The target is a cupin type-2 domain-containing protein from Streptomyces.

Target sequence: MGGQQATVRTAGARKPSAPAGRKIVIPPGGCTGWHYHRVRLDAVVLAGTLTRVLHDGTIAVHRAGTAFVEPAGIRHLHLGHNLGSEPVVLHVTPALPPGTPFSIPAPAPHGVTPAVCREHAGEPVPPG

Starting nanobody, numbered sequentially along its chain: EVQVVESGGGLVQPGGSLRLSCAASGFSSSARVLAIGWYRQAPGNQHERVAIILLSGMKMYPDSVKGRFTISRDNAKNTGYLQMNSLKSEDTAVYYCATILASPSSPPKEYWGQGTQVTVSS

Predicted complex (target, then binder):
Amino acid sequence: MGGQQATVRTAGARKPSAPAGRKIVIPPGGCTGWHYHRVRLDAVVLAGTLTRVLHDGTIAVHRAGTAFVEPAGIRHLHLGHNLGSEPVVLHVTPALPPGTPFSIPAPAPHGVTPAVCREHAGEPVPPG
Amino acid sequence: EVQVVESGGGLVQPGGSLRLSCAASGFSSSARVLAIGWYRQAPGNQHERVAIILLSGMKMYPDSVKGRFTISRDNAKNTGYLQMNSLKSEDTAVYYCATILASPSSPPKEYWGQGTQVTVSS
Repeated sequence: MGGQQATVRTAGARKPSAPAGRKIVIPPGGCTGWHYHRVRLDAVVLAGTLTRVLHDGTIAVHRAGTAFVEPAGIRHLHLGHNLGSEPVVLHVTPALPPGTPFSIPAPAPHGVTPAVCREHAGEPVPPG
Repeated sequence: EVQVVESGGGLVQPGGSLRLSCAASGFSSSARVLAIGWYRQAPGNQHERVAIILLSGMKMYPDSVKGRFTISRDNAKNTGYLQMNSLKSEDTAVYYCATILASPSSPPKEYWGQGTQVTVSS
């Protein structure tokens, strides 16, 4: 069962079908704004390098090709920030039922200066 | 070789002020210092974050220092500063600067200085 020998020219040709979700594009200097989610979300960084700021001041940096989890609930307030020079592209799952907000905006946590970035929202990505 | 060097520590009376500096060097011009942070450790304690500044200028402070400490950075010099006002004996600690560097060619990485002592003594 070792699938090592497939020498077909398939660079990018066989992409796994993406589950329904949301594509978020954050241009250089942009951010998601402070927010939280009602459900756990799984995210993949498709391009760029994402800097996440968590409610407790933790800084997590994720480059393209990596994944992370955003836990549910207001206790997990956070902000995604693009401090690089290239666009950040994320694919976030799962898709949410119609009428369910993807993100719930919230004020910056106590002790954080006002955002110095342009806020951007993601767009839904239909099932592949 | 990446270096992070703190300076500006010393002995000061309660109510006094100090300004710490953090200089980062030894990396290629394609690298970016995404964040500069100040942390402190008193004997027997874990590191406590006291300020962070992002490349964008966004700043974060815990309640223990808010209104008394101000972080800033000079992006052209890759240098961060911590202005510490209204110092209290509880601020006595070794202060460490930490940086987060990222470049197109390597994973993001944290670099720490060796620390500078701040002593607030009545």

All structures and outcomes here are computed rather than measured, and real binding may differ.

The first design makes R32L in the binder's CDR1, where arginine rests against the target's G84. Swapping in leucine is predicted to make the nanobody a stronger binder. L32 only grazes the target's L83 and G84, so the gain may come from removing a long, charged side chain from a largely nonpolar spot. This design becomes the running best.

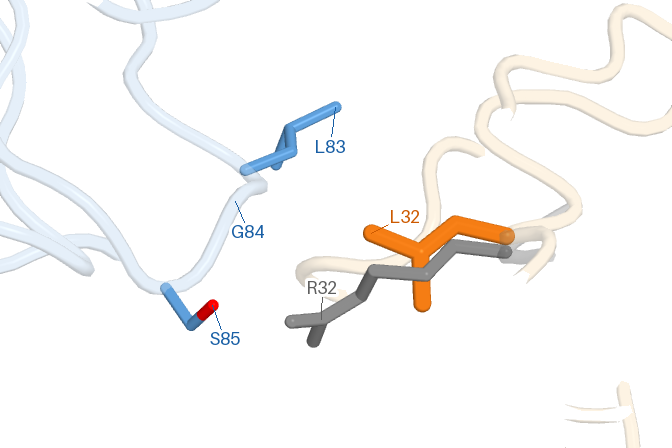
R32L beside the target's L83, G84 and S85, with the old side chain in gray, the new one in orange and target residues in blue. These views use one predicted model apiece and draw its polar contacts as dashes; the text follows the consensus of the predictions, so the two can differ.

Next come M60H and Y61L in CDR2. M60 lies against the target's V53 and V112, and Y61 makes a backbone-to-backbone hydrogen bond with its G111. Once both mutations are made, the modelled interaction is severely undermined. No reliable binding geometry emerges. Polar histidine may suit the valines poorly, but its effect cannot be separated from the loss of tyrosine. Neither mutation is kept.

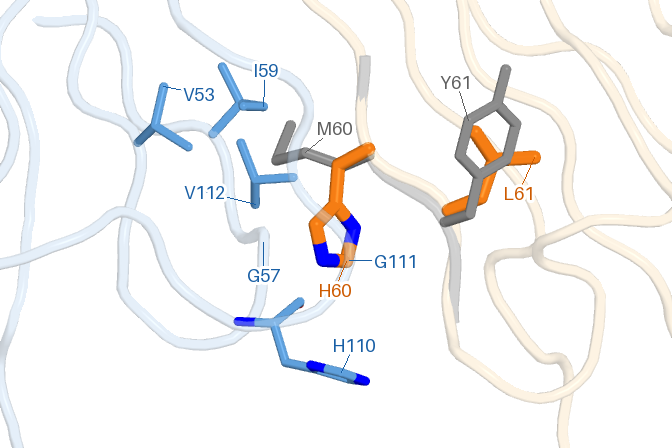
M60H and Y61L, overlaid on the earlier pose near the target's V53, I59, G111 and V112.

Another design pairs M58L in CDR2 with S106G in CDR3. M58 nestles among the target's L79, V112 and A115, while S106 brushes its R63. The pair seems to diminish predicted affinity. L58 keeps V112 and A115 but loses L79, and G106 still brushes R63. Leucine may lack methionine's reach, although glycine could also loosen CDR3. Both are dropped.

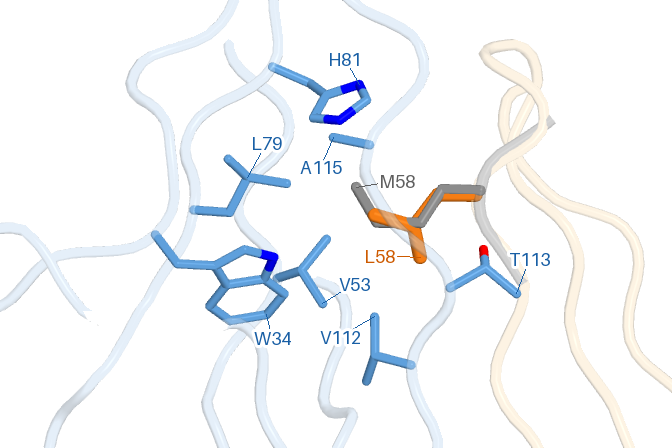
M58L among target residues including L79, V112 and A115.

L34K changes a CDR1 leucine that contacts the target's V61 and L83. Compared with the running best, it is predicted to reduce affinity sharply. The binder can no longer be placed with confidence, probably because burying a charge against these hydrophobic side chains is costly. L34 stays.

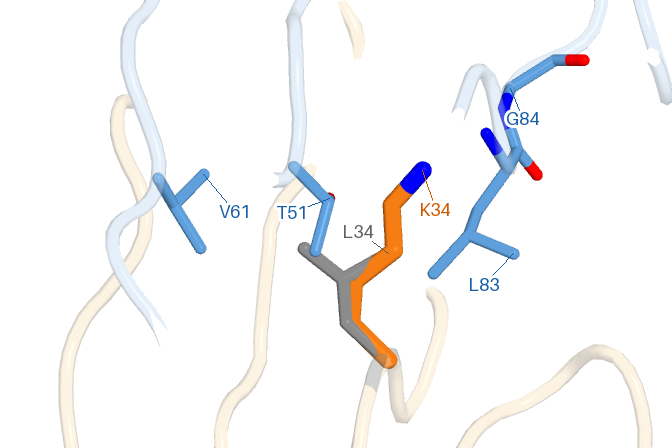
L34K, overlaid on the earlier pose near the target's T51, V61 and L83.

G57V adds a side chain to the binder's G57, a CDR2 residue that skims the target's T113 and V116. If you make this mutation, expected binding goes down steeply. There is no dependable pose to inspect, but valine may crowd the interface or resist a backbone conformation that glycine adopts easily. Glycine is retained.

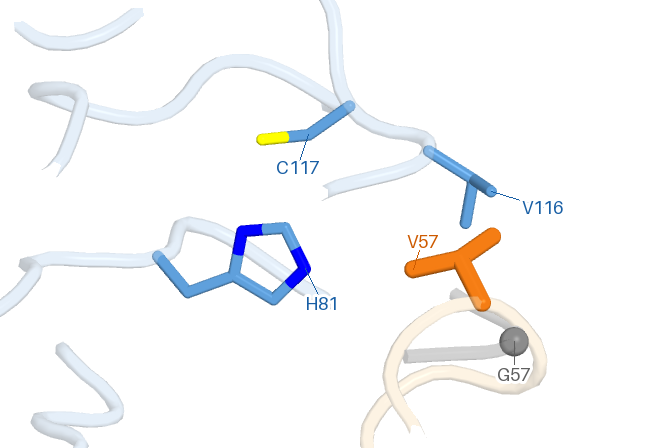
The binder's G57V, overlaid on the earlier pose near the target's H81, V116 and C117.

K59A shortens a CDR2 lysine that leans on the target's T113 and hydrogen-bonds to it through the binder's backbone. The computed effect is favorable for binding. Alanine gives up the packing but keeps the backbone bonds, and the hydrogen bond from the binder's R49 shifts from the backbone of the target's D56 to that of its G57. The backbone seems to do the useful work here, with lysine perhaps costly to hold in place. K59A joins R32L in the running best.

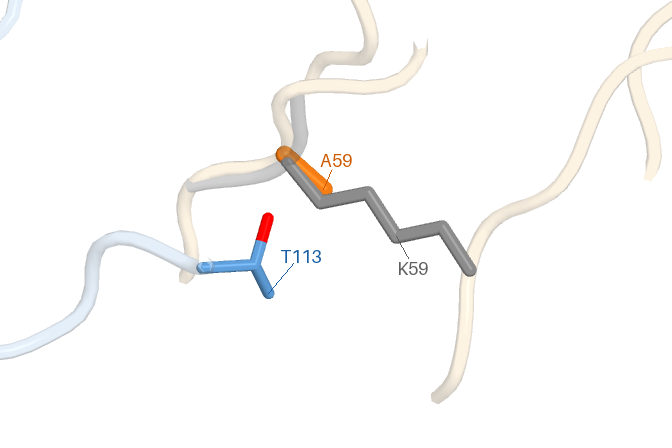
K59A next to the target's T113.

M58I replaces the methionine that touches the target's L79, V112 and A115. Swapping in isoleucine is expected to leave a much weaker binder. Of those contacts, only A115 survives. Since leucine also loses L79, this patch appears to need a long, flexible, unbranched side chain. M58 stays.

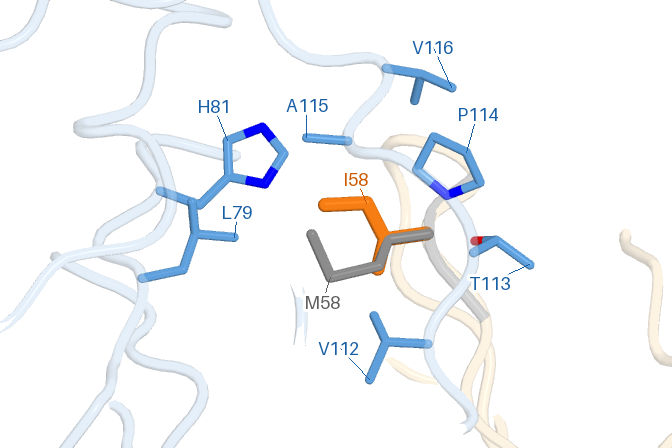
M58I with target residues including L79, V112 and A115.

L32Y puts an aromatic ring where leucine lightly meets the target's L83 and G84. Once it is made, the predicted interaction is badly undermined. The binder's placement becomes uncertain. Leucine outperforms both arginine and tyrosine, which suggests that a moderately sized nonpolar residue fits best. L32 remains.

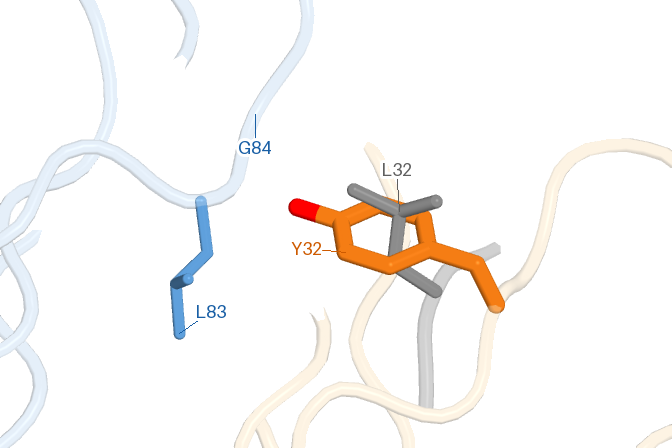
L32Y beside the target's L83 and G84.

S28A alters a CDR1 serine with no lasting target contact. It seems to leave modelled affinity intact. Alanine makes no consistent contact either, so the hydroxyl probably matters little to the interface. The mutation is not carried forward.

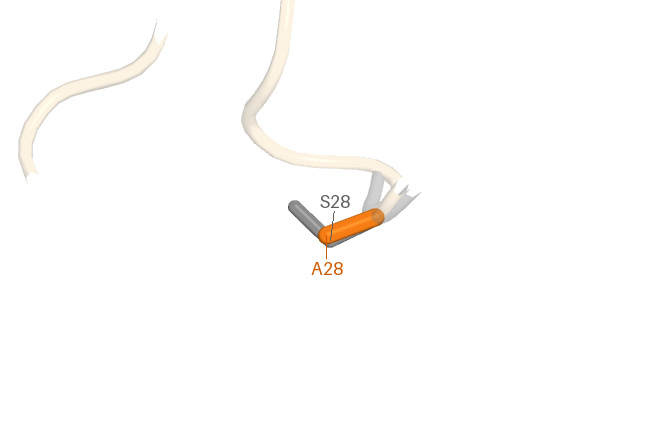
S28A, with the old binder overlaid on the new pose and no target residue near enough to draw.

L34M exchanges one hydrophobic residue for another where the binder meets the target's V61 and L83. Compared with the running best, it is predicted to reduce affinity greatly. Methionine holds on to L83 but loses V61. Taken with L34K, this suggests that the site needs leucine's branched shape as well as its hydrophobicity. Leucine is kept.

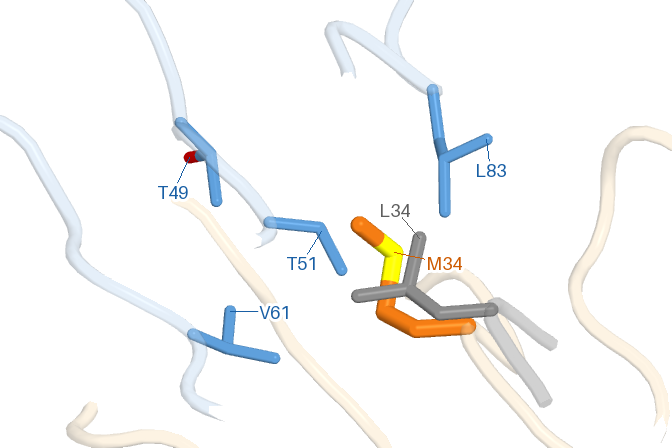
L34M near the target's T49, T51, V61 and L83.

The next design combines L32N with L55T. L32 grazes the target's L83 and G84, and L55 in CDR2 sits against that same L83. If you make both mutations, computed binding goes down. N32 gains a hydrogen bond to the L83 backbone, and the binder's I52 gains contact with the target's I59, but T55 scarcely reaches L83. The new bond may not repay the lost hydrophobic packing, though either mutation could be responsible. Both are set aside.

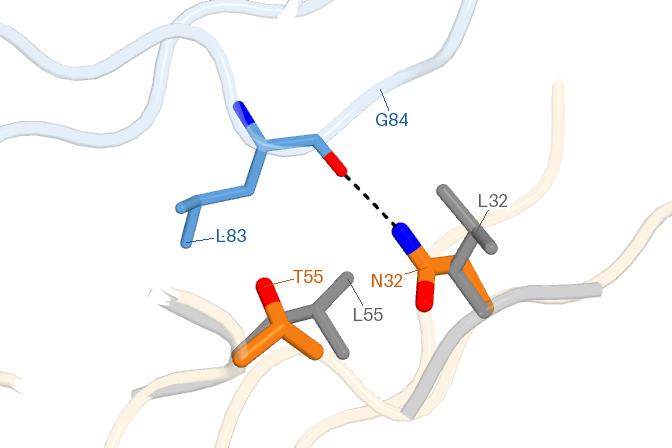
L32N and L55T around the target's L83 and G84.

S56N enlarges a CDR2 serine in faint contact with the target's H81, L83 and V116. The predicted effect is neutral for binding. Asparagine hydrogen-bonds to H81 and settles against L83 and V116, while the binder's L54 and M58 pick up the target's H81 and V53, respectively. These added contacts do not explain the unchanged outcome. The running best keeps S56.

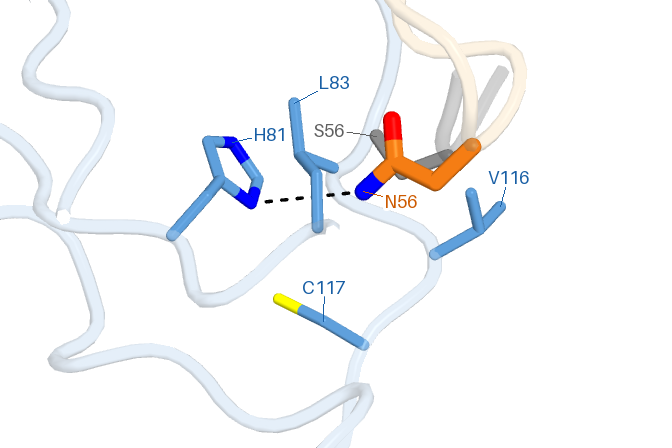
S56N among the target's H81, L83, V116 and C117.

Now take L32Q with M58Y. L32 lies at the edge of the target's L83 and G84, and M58 fits against its L79, V112 and A115. Swapping in this pair is predicted to give a far weaker binder. No trustworthy arrangement of the complex results. A rigid ring may fit poorly where methionine bends into place, and glutamine adds polarity at position 32, but the effects are not isolated. Neither is adopted.

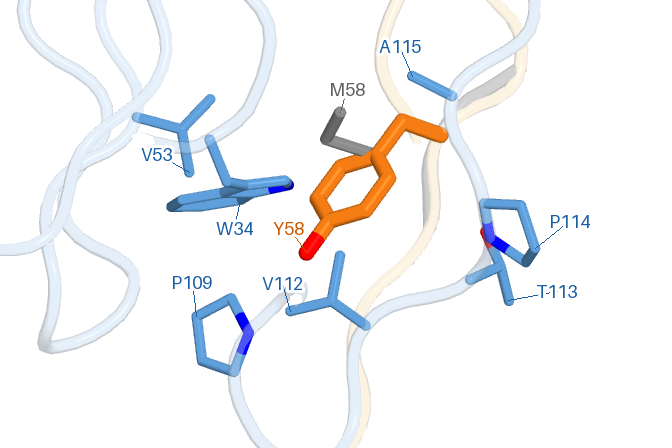
M58Y, overlaid on the earlier pose near the target's W34, V53, V112 and A115.

L55K and A102L also arrive together. L55 rests on the target's L83, while A102 in CDR3 has no stable target contact. Once both are made, the modelled interaction is strengthened. K55 still lies against L83, plausibly through its hydrocarbon stem. L102 reaches the target's T49 and R63, and the binder's S103 gains a backbone hydrogen bond to R63. The added CDR3 contact is a plausible cause, although neither mutation is tested alone. Both enter the running best.

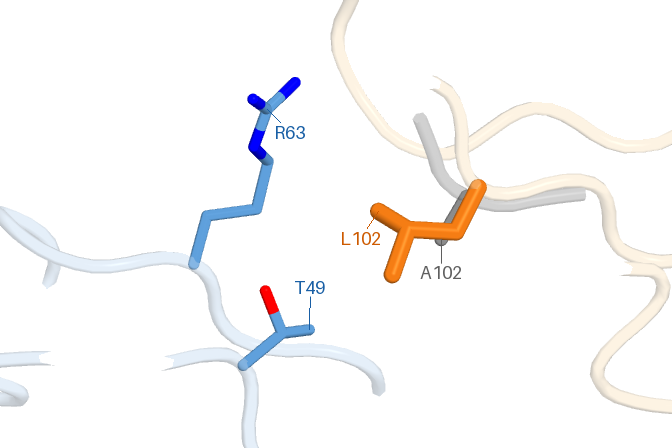
A102L beside the target's T49 and R63.

A59T changes the alanine whose backbone hydrogen-bonds to the target's T113. It seems to diminish computed affinity. Threonine keeps those bonds and adds another to T113, so the contacts do not account for the decline. Alanine beats both lysine and threonine, perhaps because a small side chain interferes least with the backbone pairing. A59 stays.

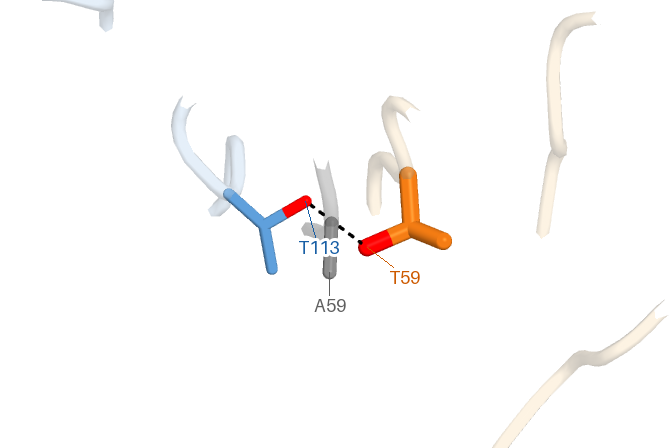
A59T next to the target's T113.

The best design overall carries R32L, L55K, K59A and A102L. It is predicted to bind far better than the starting nanobody, with a confidently modelled interface.

Final sequence: EVQVVESGGGLVQPGGSLRLSCAASGFSSSALVLAIGWYRQAPGNQHERVAIILKSGMAMYPDSVKGRFTISRDNAKNTGYLQMNSLKSEDTAVYYCATILLSPSSPPKEYWGQGTQVTVSS

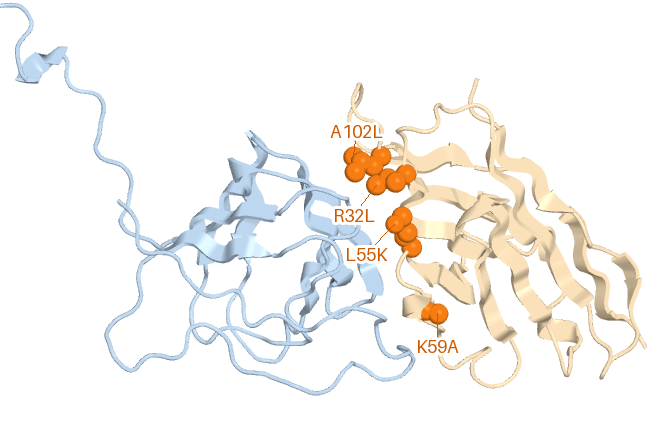
The whole final complex, with the target in pale blue, the binder in pale orange and side chains that differ from the start as orange spheres.

For this target, the predictions favor closely fitted hydrophobic side chains alongside backbone hydrogen bonds. The binder's L34 spans the target's V61 and L83, its M58 reaches L79, V112 and A115, and its M60 covers V53, I59 and V112. Binder positions 59 and 61 pair through their backbones with the target's T113 and G111, with alanine preferred at 59 and glycine nearby at 57. Leucine is the best residue tried at binder position 32. Lysine at 55 and leucine at 102 are favored as a pair, the first lying on the target's L83 and the second on its T49 and R63.

The predictions argue against charge or a different shape at binder position 34, branching at 58, added bulk at 57 or 59, and large polar or aromatic residues at 32. Replacing M60 and Y61 together is also disfavored. An extra hydrogen bond does not by itself promise better predicted binding here, where side-chain fit appears to matter more.